# Nanobody changes against a DUF5615 domain protein

The target is a DUF5615 domain-containing protein from Chloroflexota, and the sequence shown may be only one domain of it. The binder is a nanobody (VHH) of 114 residues. Every structure and binding effect on this page is a computational prediction, not a measurement. Residues are numbered sequentially along each chain shown, not by an antibody scheme.

Target sequence: MRLLIDEMWPRFVAQALRERGHDVVSVAERHDLRTRPDAVILAAAVAEGRVVVTENAKDFRPMAQAELRAGRPYPACIFTDDQTWLRTRSGARAGGRLVTALDALLTSGEDVEGELWLSPID

Starting design: QVQLVETGGGLVQPGGSLRLSCTASGFNIMLSLRTWYRQAPGKQRELVAVIGGGDDSTNYTDSVRGRFTISRDNTKNMVYLQMNSLKPEDTAVYYCNVGFGTSWGQGTQVTVSS

Backbone model:
């Protein structure tokens, strides 16, 4: 499974996952995707066979619904809900926890289909 | 490995109602049940309904919109599908899921027939 992490997550997350042997890129590392609308980011992820990782479900889910209503496959997304990922006392450690959770997911051999609402591993 | 258990299926007449339930266990990653799929005979599995985090906003496939309602019970880690005004084309095996394309339960059969 190949990931595209949106720019709200620090770029070190993608770097750390690549160091673990995973195919992961950040929007922040892509000059063609930085500052572009979420629709462009989702289209690029689909075209490249990547799953988007984002906390911005409010913007991505309407586009996923539009694909479903058009009779196309629901685009695979991993959501990192703000309440779930900010329930720890240290928001600064959320990026490291995301690396841990995504590494476990990528190592599990599971494929993402539809929406995956990811929680931290404690 | 994820273990998924769907219940509540059955035989019902057109216009009838059913309520499906789902539980999940066996996680090494904390995951949320949020999605229902179905697979009719000779067809590919299709997404039916999904409920989002935060505000519990919902997405439905067009063929069930206005008739089906997805809901969750976070305290019990359960997801539900209320199916009203059932039609013969709703006949399928229904599956819940956490977002894994490789981990499925046995499903629950819904048959709508006179």
């Amino acid at each position: 499974m190949r990931l595209l992490i949106d720019e709200m997550w620090p770029r070190f997350v993608a770097q750390a996952l690549r160091e673990r042997g995973h195919d992961v890129v950040s929007v922040a590392e892509r000059h063609d995707l930085r500052t572009r609308p979420d629709a462009v980011i989702l289209a690029a992820a689909v075209a490249e066979g990547r799953v988007v990782v984002t906390e911005n479900a409010k913007d991505f889910r309407p586009m996923a619904q539009a694909e479903l209503r058009a009779g196309r496959p629901y685009p695979a997304c991993i959501f990192t809900d703000d309440q779930t990922w900010l329930r720890t006392r240290s928001g600064a450690r959320a990026g490291g926890r995301l690396v841990t959770a995504l590494d476990a997911l990528l190592t599990s051999g599971e494929d993402v289909e539809g929406e995956l609402w990811l929680s931290p591993i404690d | 490995q994820v273990q998924l258990v769907e219940t509540g299926g059955g035989l019902v007449q057109p216009g009838g109602s059913l309520r499906l339930s789902c539980t999940a266990s066996g996680f090494n990653i904390m995951l949320s049940l949020r999605t229902w799929y179905r697979q009719a005979p000779g067809k590919q599995r299709e997404l039916v309904a999904v409920i989002g985090g935060g505000d519990d906003s919902t997405n439905y496939t067009d063929s069930v919109r206005g008739r089906f309602t997805i809901s969750r019970d976070n305290t019990k880690n359960m997801v539900y599908l209320q199916m009203n005004s059932l039609k013969p084309e709703d006949t399928a095996v229904y599956y819940c899921n956490v977002g894994f394309g490789t981990s499925w339960g046995q499903g629950t059969q819904v048959t709508v027939s006179s």

## The site and the starting interface

The site combines helices, a strand and loops. On the target, R61, Q65, L68 and R69 lie on one helix and A104 and L105 on another. E115, L116 and W117 form a strand, flanked by loop residues that include Y74, E110, D111, E113 and S119. The site therefore has a positive area around R61 and R69, a negative one from E110 to E115, and greasy surface at L105, L116 and W117.

In the starting model, the binder's CDR1 covers the greasy part: I29 meets A104 and L105, L31 meets L116, and R34 lies against W117. CDR2 works around R61. S57 bonds to it through both backbone and side chain, while the side chain of N59 hydrogen-bonds to the R61 backbone and to Y74 and also packs against Q65. In CDR3, G99 and G101 make backbone-to-backbone hydrogen bonds with E113 and D111. Between them F100 packs on L105, E110 and L116, and beyond them T102 and S103 hydrogen-bond to E110. From the framework, D62 forms a salt bridge with R69.

This design is the first incumbent. Each candidate below changes two residues of the incumbent at that point.

## N59Q and T102K

The first candidate changes N59 to Q in CDR2 and T102 to K in CDR3. Together they are predicted to weaken binding by a wide margin, and the incumbent stays. N59 starts with hydrogen bonds to the R61 backbone and to Y74, and T102 with a hydrogen bond to E110 and packing on D111. The candidate's model is too uncertain to show what replaces them. Q59 keeps the amide but is longer, which may misplace it. K102 would bring positive charge to an acidic patch, so charge alone does not explain the result.

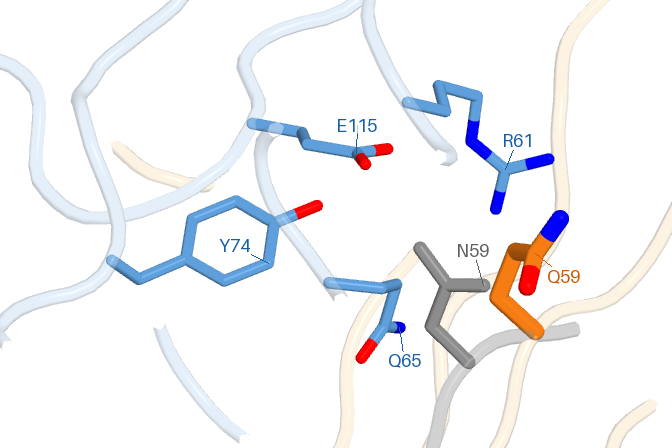
N59Q beside target residues R61, Q65, Y74 and E115, with the old side chain gray, the new one orange and the target blue. Here and below, any dashes link polar atoms that lie close in one sampled model; a bond that most other predictions lack is treated as absent in the text.

## I51R and G53V

Here I51 becomes R and G53 becomes V, both in CDR2. The pair is predicted to weaken binding greatly, so neither change is carried forward. Both original residues touch the target only lightly, I51 at R61 and W117 and G53 at W117. No trustworthy placement comes out for the new pair. One possible reason is that R51 sets a second positive charge near the target's R61.

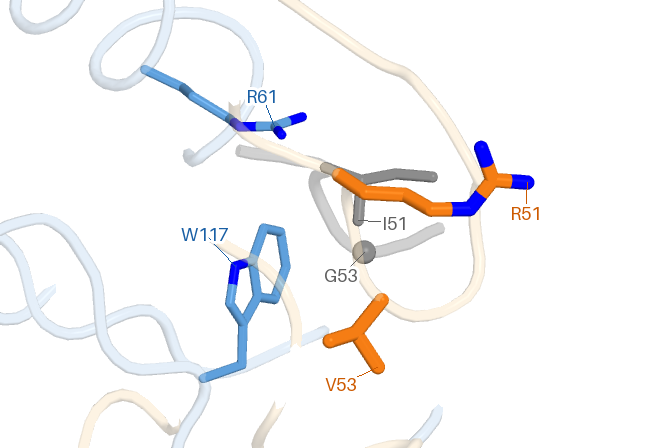
I51R and G53V near target residues R61 and W117.

## S57G and T102R

S57 in CDR2 changes to G, and T102 in CDR3 changes to R. A large loss of binding is predicted, and the incumbent is kept. S57 makes two kinds of hydrogen bond to R61, one from its backbone and one from its side chain, and G57 has no side chain to make the second. T102 bonds to E110 and packs on D111. R102 offers these acids a positive charge, yet the modelled interface is not reliable enough to show any pairing. The contacts do not reveal which change matters more.

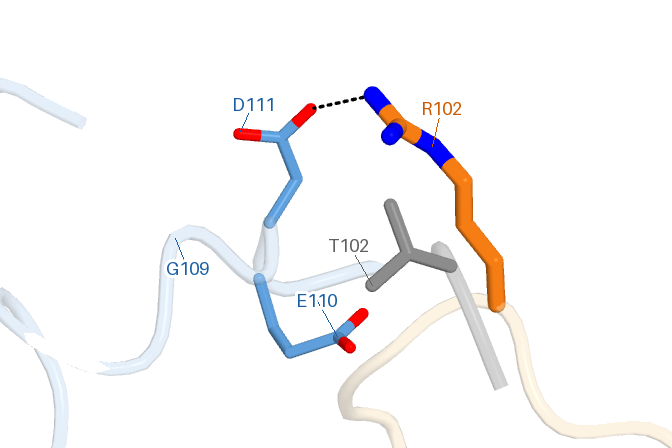
T102R near target residues G109, E110 and D111.

## G52T and S57G

This candidate combines G52T with S57G, both in CDR2. It is predicted to weaken binding strongly and is set aside. G52 sits close to R61 and W117 with only slight contact, while S57 holds R61 by hydrogen bonds. How the changed loop would sit is left unresolved by the model. The added side chain at position 52 may simply need more room than this close approach leaves, though S57G could contribute as well.

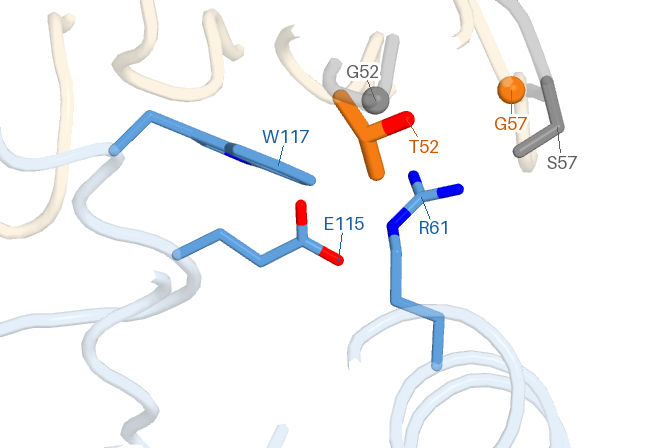
G52T and S57G laid onto the earlier design's pose, with target residues R61, E115 and W117.

## G52H and V98I

G52 changes to H in CDR2 and V98 to I at the start of CDR3. Binding is predicted to weaken by a large margin, and the incumbent is unchanged. G52 makes slight contact with R61 and W117, and V98 with E115 and L116. The new contacts cannot be read with any confidence. V98I is a modest gain in size, whereas G52H puts a ring where there was no side chain, so bulk at position 52 is a plausible cause but not an isolated one.

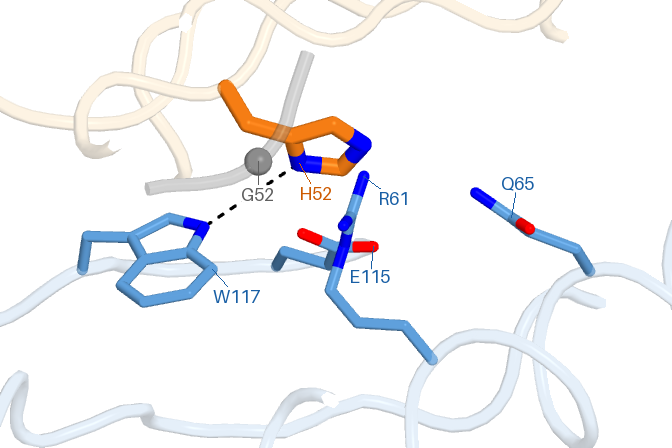
G52H near target residues R61, Q65, E115 and W117.

## L31V and V98T

L31 becomes V in CDR1, and V98 becomes T in CDR3. The pair is predicted to strengthen binding, and this candidate becomes the new incumbent, carrying V31 and T98. V31 still packs on L116, and T98 keeps the light touch on E115 and L116 that V98 had.

The differences appear elsewhere. M30 now packs on L105 and I121, and W104 on E113. In exchange, I29 loses L105, M30 loses its backbone hydrogen bond to S119, and T102 no longer packs on D111. The smaller V31 evidently suffices against L116, and the gains around it may account for the improvement. Neither change can be credited alone.

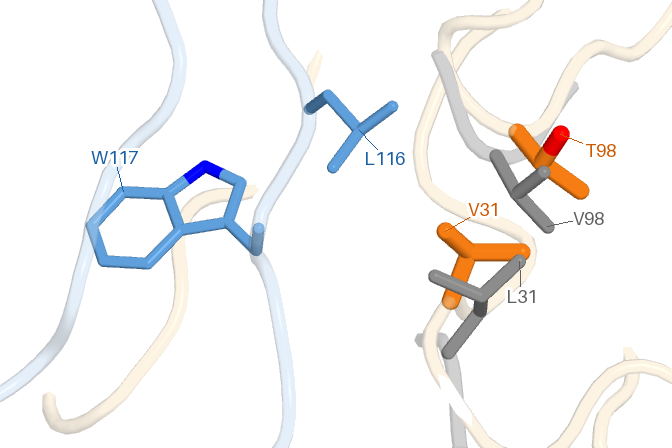
L31V and V98T near target residues L116 and W117.

## G52S and T102R

G52S in CDR2 is joined by T102R in CDR3. The prediction is much weaker binding, and the incumbent remains. G52 lies lightly against R61, E115 and W117, and T102 hydrogen-bonds to E110. With both changed, the binder's placement becomes doubtful. Serine is small, but it still adds a side chain at a closely approached glycine, which may be part of the problem. R102 should suit E110 by charge, so the contacts do not explain its share.

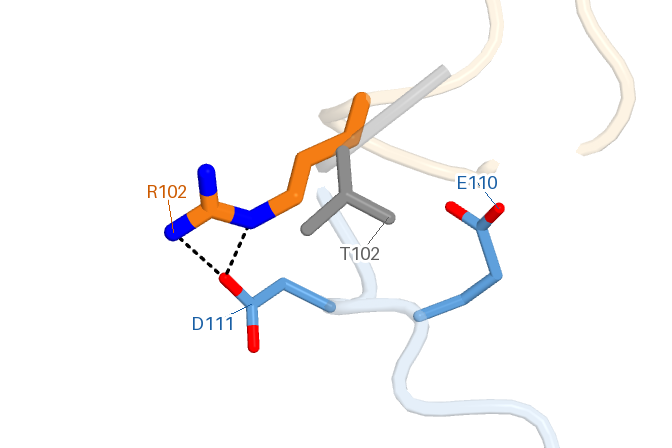
T102R near target residues E110 and D111.

## G99V and F100Y

Two neighbors in CDR3 change: G99 to V and F100 to Y. They are predicted to weaken binding severely, and the incumbent holds. G99 makes a backbone-to-backbone hydrogen bond with E113, while F100 packs on L105, E110 and L116. Neither set of contacts can be traced in the new model. Tyrosine keeps the aromatic ring of F100, so the larger alteration may be the bulk that valine adds at G99.

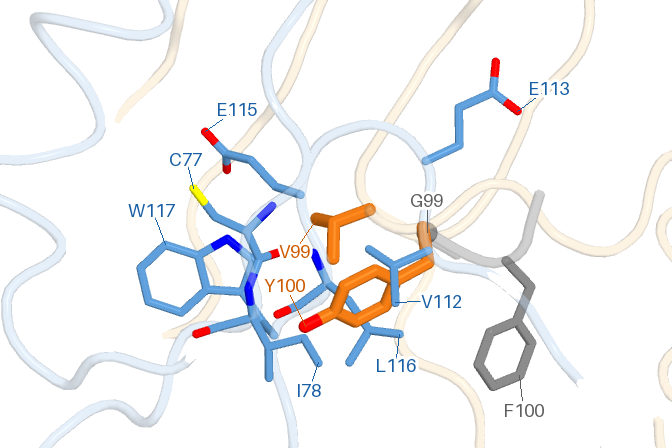
G99V and F100Y laid onto the earlier design's pose, with target residues that include V112, E113, E115 and L116.

## T58S and N59H

In CDR2, T58 changes to S and N59 to H. Predicted binding drops a long way, so the incumbent is retained. T58 only grazes R61. N59 does far more, bonding to the R61 backbone and to Y74 and packing on Q65. The resulting interface is not modelled with confidence. Histidine replaces a compact amide with a ring, and that may not satisfy the same partners.

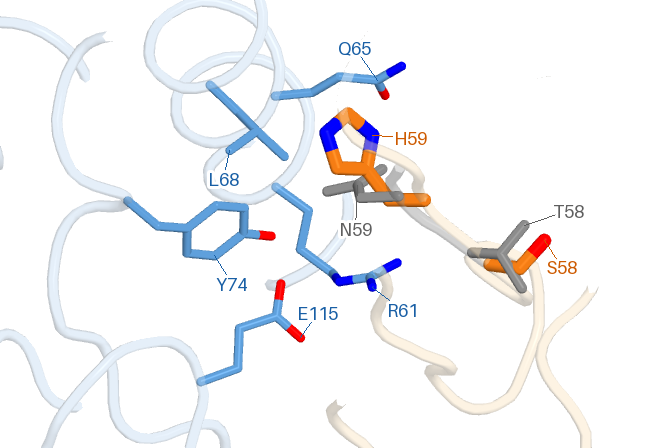
T58S and N59H laid onto the earlier design's pose, with target residues R61, Q65, L68, Y74 and E115.

## G54R and G101P

G54 in CDR2 becomes R, and G101 in CDR3 becomes P. A large weakening is predicted, and the incumbent does not change. G54 has slight contact with D81, a target residue that R54 might be expected to favor by charge. G101 uses its backbone to hydrogen-bond with the backbone of D111. The model gives no dependable view of either position afterward. Proline restricts the backbone, which may cost the D111 bond, but this pairing cannot confirm it.

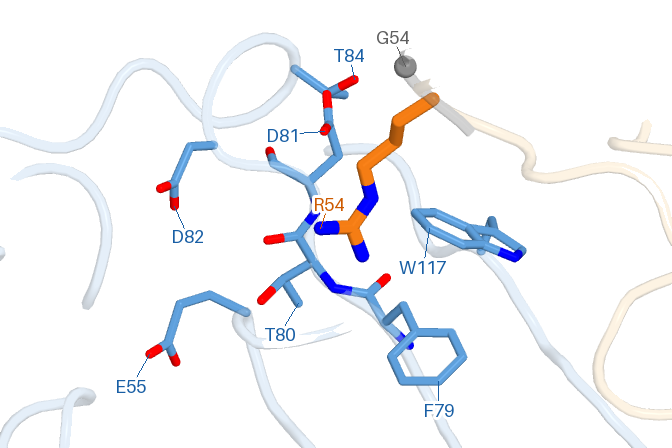
G54R laid onto the earlier design's pose, with nearby target residues that include D81, D82 and W117.

## I51L and G99T

This candidate carries I51L in CDR2 and G99T in CDR3. It is predicted to weaken binding by a wide margin and is not adopted. I51 lightly touches R61 and W117, and G99 makes its backbone pairing with E113. What becomes of these contacts is unclear. Leucine matches isoleucine in size and greasiness, so the side chain added at G99 is the likelier cause, although the two are not tested apart.

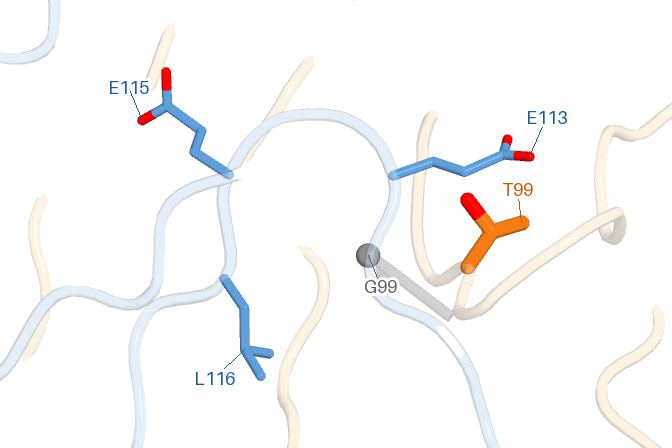
G99T near target residues E113, E115 and L116.

## G99F and F100L

The change here is G99F together with F100L in CDR3. Binding is predicted to weaken greatly, leaving the incumbent in place. Before the change, G99 pairs with the E113 backbone and F100 packs on L105, E110 and L116. Afterward, no arrangement is predicted firmly enough to interpret. Phenylalanine is a large addition at a glycine that runs close to the target, and crowding there is a reasonable inference.

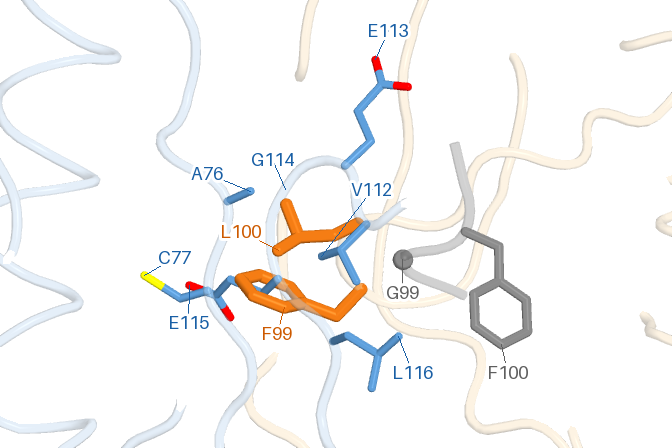
G99F and F100L laid onto the earlier design's pose, with target residues that include E113, E115 and L116.

## T35L and N59Q

T35 in CDR1 changes to L, and N59 in CDR2 changes to Q. The pair is predicted to weaken binding heavily, and the incumbent stands. T35 has little contact with the target, just a touch on E115. N59 still has its hydrogen bonds to the R61 backbone and Y74 and its packing on Q65. The altered interface cannot be made out. The longer side chain of Q59 may fit these partners less well, while greasy L35 near charged E115 may also count against the pair.

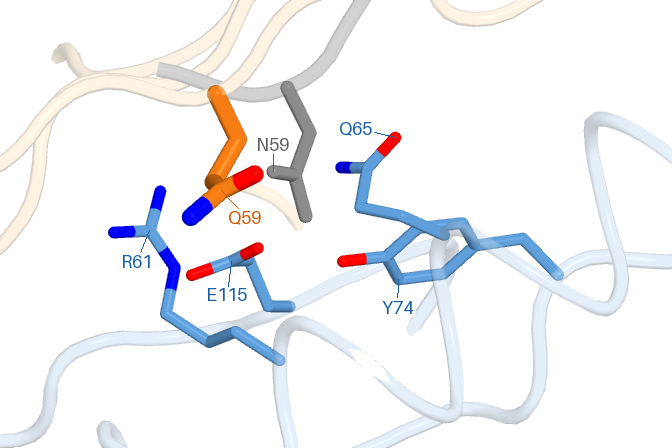
N59Q near target residues R61, Q65, Y74 and E115.

## I29V and V50F

I29 in CDR1 becomes V, and V50 in CDR2 becomes F. The predicted effect is a large loss of binding, and the incumbent is kept. I29 has only light contact with S119 and I121, whereas V50 packs on Y74 and E115. The model does not settle on a trustworthy fit. Phenylalanine is much bulkier than valine and may be too large for the space between those two residues.

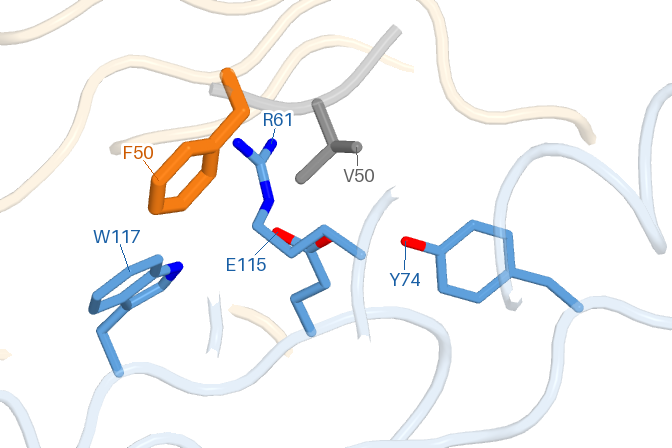
V50F near target residues R61, Y74, E115 and W117.

## S57P and F100I

S57 in CDR2 changes to P, and F100 in CDR3 changes to I. Together they are predicted to strengthen binding, and the candidate becomes the incumbent, now carrying V31, P57, T98 and I100. The S57 side chain had hydrogen-bonded to R61. P57 reaches the same residue with a backbone hydrogen bond instead. V50 adds another backbone hydrogen bond to R61, and D56 now packs on it.

I100 keeps E110 and L116 but gives up L105, and S103 loses its hydrogen bond to E110. The denser contact around R61 may outweigh those losses. I100 is smaller and not aromatic, yet it still offers L116 a greasy partner. The two changes arrive together, so their shares are unknown.

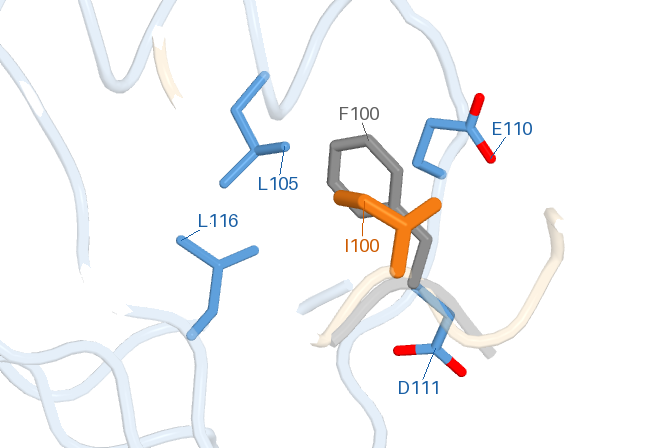
F100I near target residues L105, E110, D111 and L116.

## T35K and D56Q

T35K in CDR1 is paired with D56Q in CDR2. This candidate is predicted to weaken binding by a large margin, and the incumbent remains. T35 barely reaches E115, and D56 packs on R61. The new pair leaves the binder without a well-defined predicted placement. Q56 is neutral, so it gives up a negative charge beside positive R61, which may hurt. K35 near E115 looks reasonable by charge, and its effect stays open.

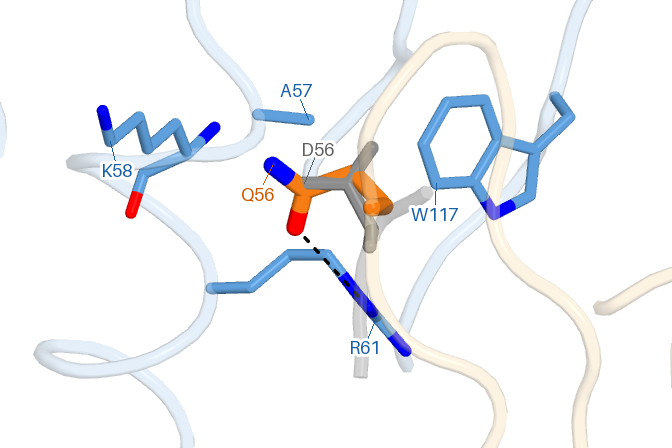
D56Q near target residues A57, K58, R61 and W117.

## I29L and N59H

I29 changes to L in CDR1, and N59 to H in CDR2. The combination is predicted to weaken binding greatly, so the incumbent is untouched. This time the contacts can be compared. N59 had bonds to the R61 backbone and Y74 plus packing on Q65. H59 packs on R61 and hydrogen-bonds to Q65, but no longer reaches Y74. L29 only brushes I121, where I29 had packed.

S32 gains a backbone pairing with W117 and G54 a backbone hydrogen bond to D81. Against that, M30 loses A101, and Y37 loses both its hydrogen bond to the E113 backbone and its packing on E113. The lost N59 bonds are a plausible part of the cost.

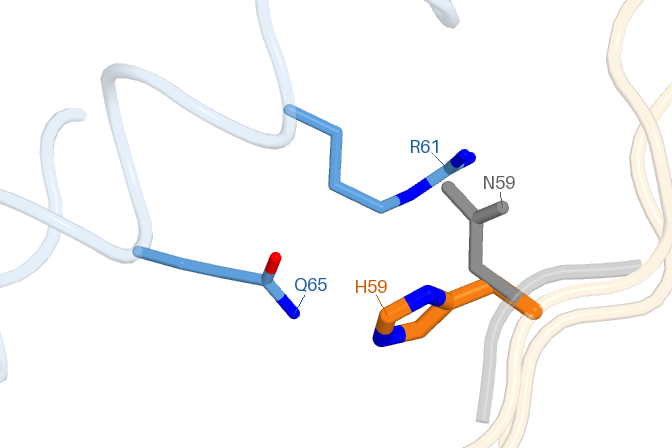
N59H near target residues R61 and Q65, with the old binder laid onto the new pose.

## M30F and G52D

M30 in CDR1 becomes F, and G52 in CDR2 becomes D. Predicted binding weakens by a wide margin, and the incumbent is kept. F30 still packs on A104, L105 and I121 and keeps its backbone pairing with S119, trading A101 for S108. D52 packs on W117, where G52 had made only light contact.

The binder as a whole shifts. S32 pairs with the W117 backbone, R34 hydrogen-bonds to T84, and V50 packs on W117, but Y37 loses its contacts with E113 and its hydrogen bond to the G114 backbone. The side chain added at position 52 may help push the binder out of place, though M30F cannot be excluded.

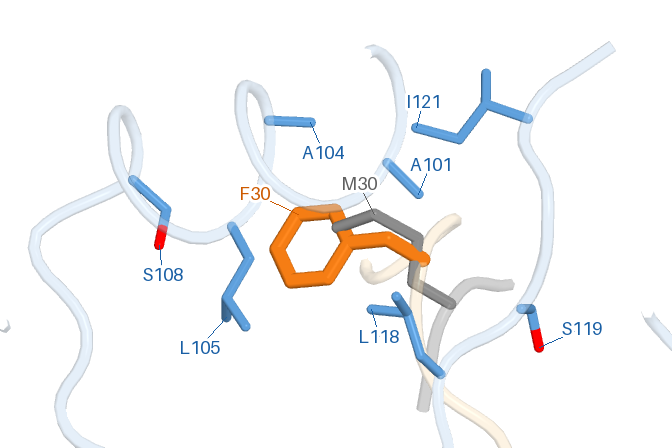
M30F near target residues A101, A104, L105, S108, L118, S119 and I121.

## The best design

The overall best is the incumbent that carries L31V, S57P, V98T and F100I. It is predicted to bind far more strongly than the starting design, and its modelled interface is confident.

Final design: QVQLVETGGGLVQPGGSLRLSCTASGFNIMVSLRTWYRQAPGKQRELVAVIGGGDDPTNYTDSVRGRFTISRDNTKNMVYLQMNSLKPEDTAVYYCNTGIGTSWGQGTQVTVSS

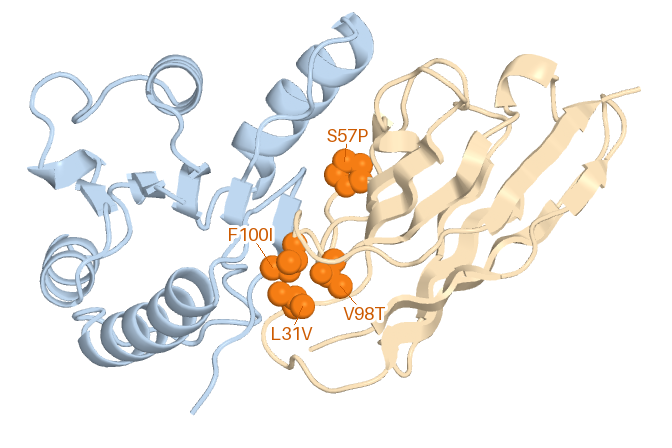
The whole final complex, with the target pale blue, the binder pale orange, and the side chains that differ from the start as orange spheres.

## What this target wants from a binder

The predictions favor a binder that surrounds R61. N59 is the clearest position to leave alone: both Q and H accompany large predicted losses, each in two different pairings. A compact amide there reaches the R61 backbone, Q65 and Y74 together. Position 57 accepts P in a favorable pair, while G appears only in unfavorable ones. D56 suits R61 by charge, and its one replacement, Q, fares badly alongside T35K.

CDR3 seems to want a slim backbone beside the acidic loop. G99 pairs with E113, and V, T and F there all come with large predicted losses. G101 makes a similar pairing with D111, and P does poorly in its single trial. Between them, a medium greasy side chain is favored: I100 appears in a favorable pair, though Y and L were tried only beside a changed G99 and remain unjudged.

In CDR1, V31 is enough against L116, and M30 covers A101, A104, L105 and I121. From the framework, Y37 and R45 hold E113, and D62 pairs with R69.

The predictions advise against adding a side chain at G52, where T, H, S and D all coincide with large losses. They also caution against trusting charge alone: K or R at position 102 looks suited to E110 and D111, yet every candidate with one is predicted to bind much more weakly. Because all changes came in pairs, these remain well-supported suspicions rather than isolated effects.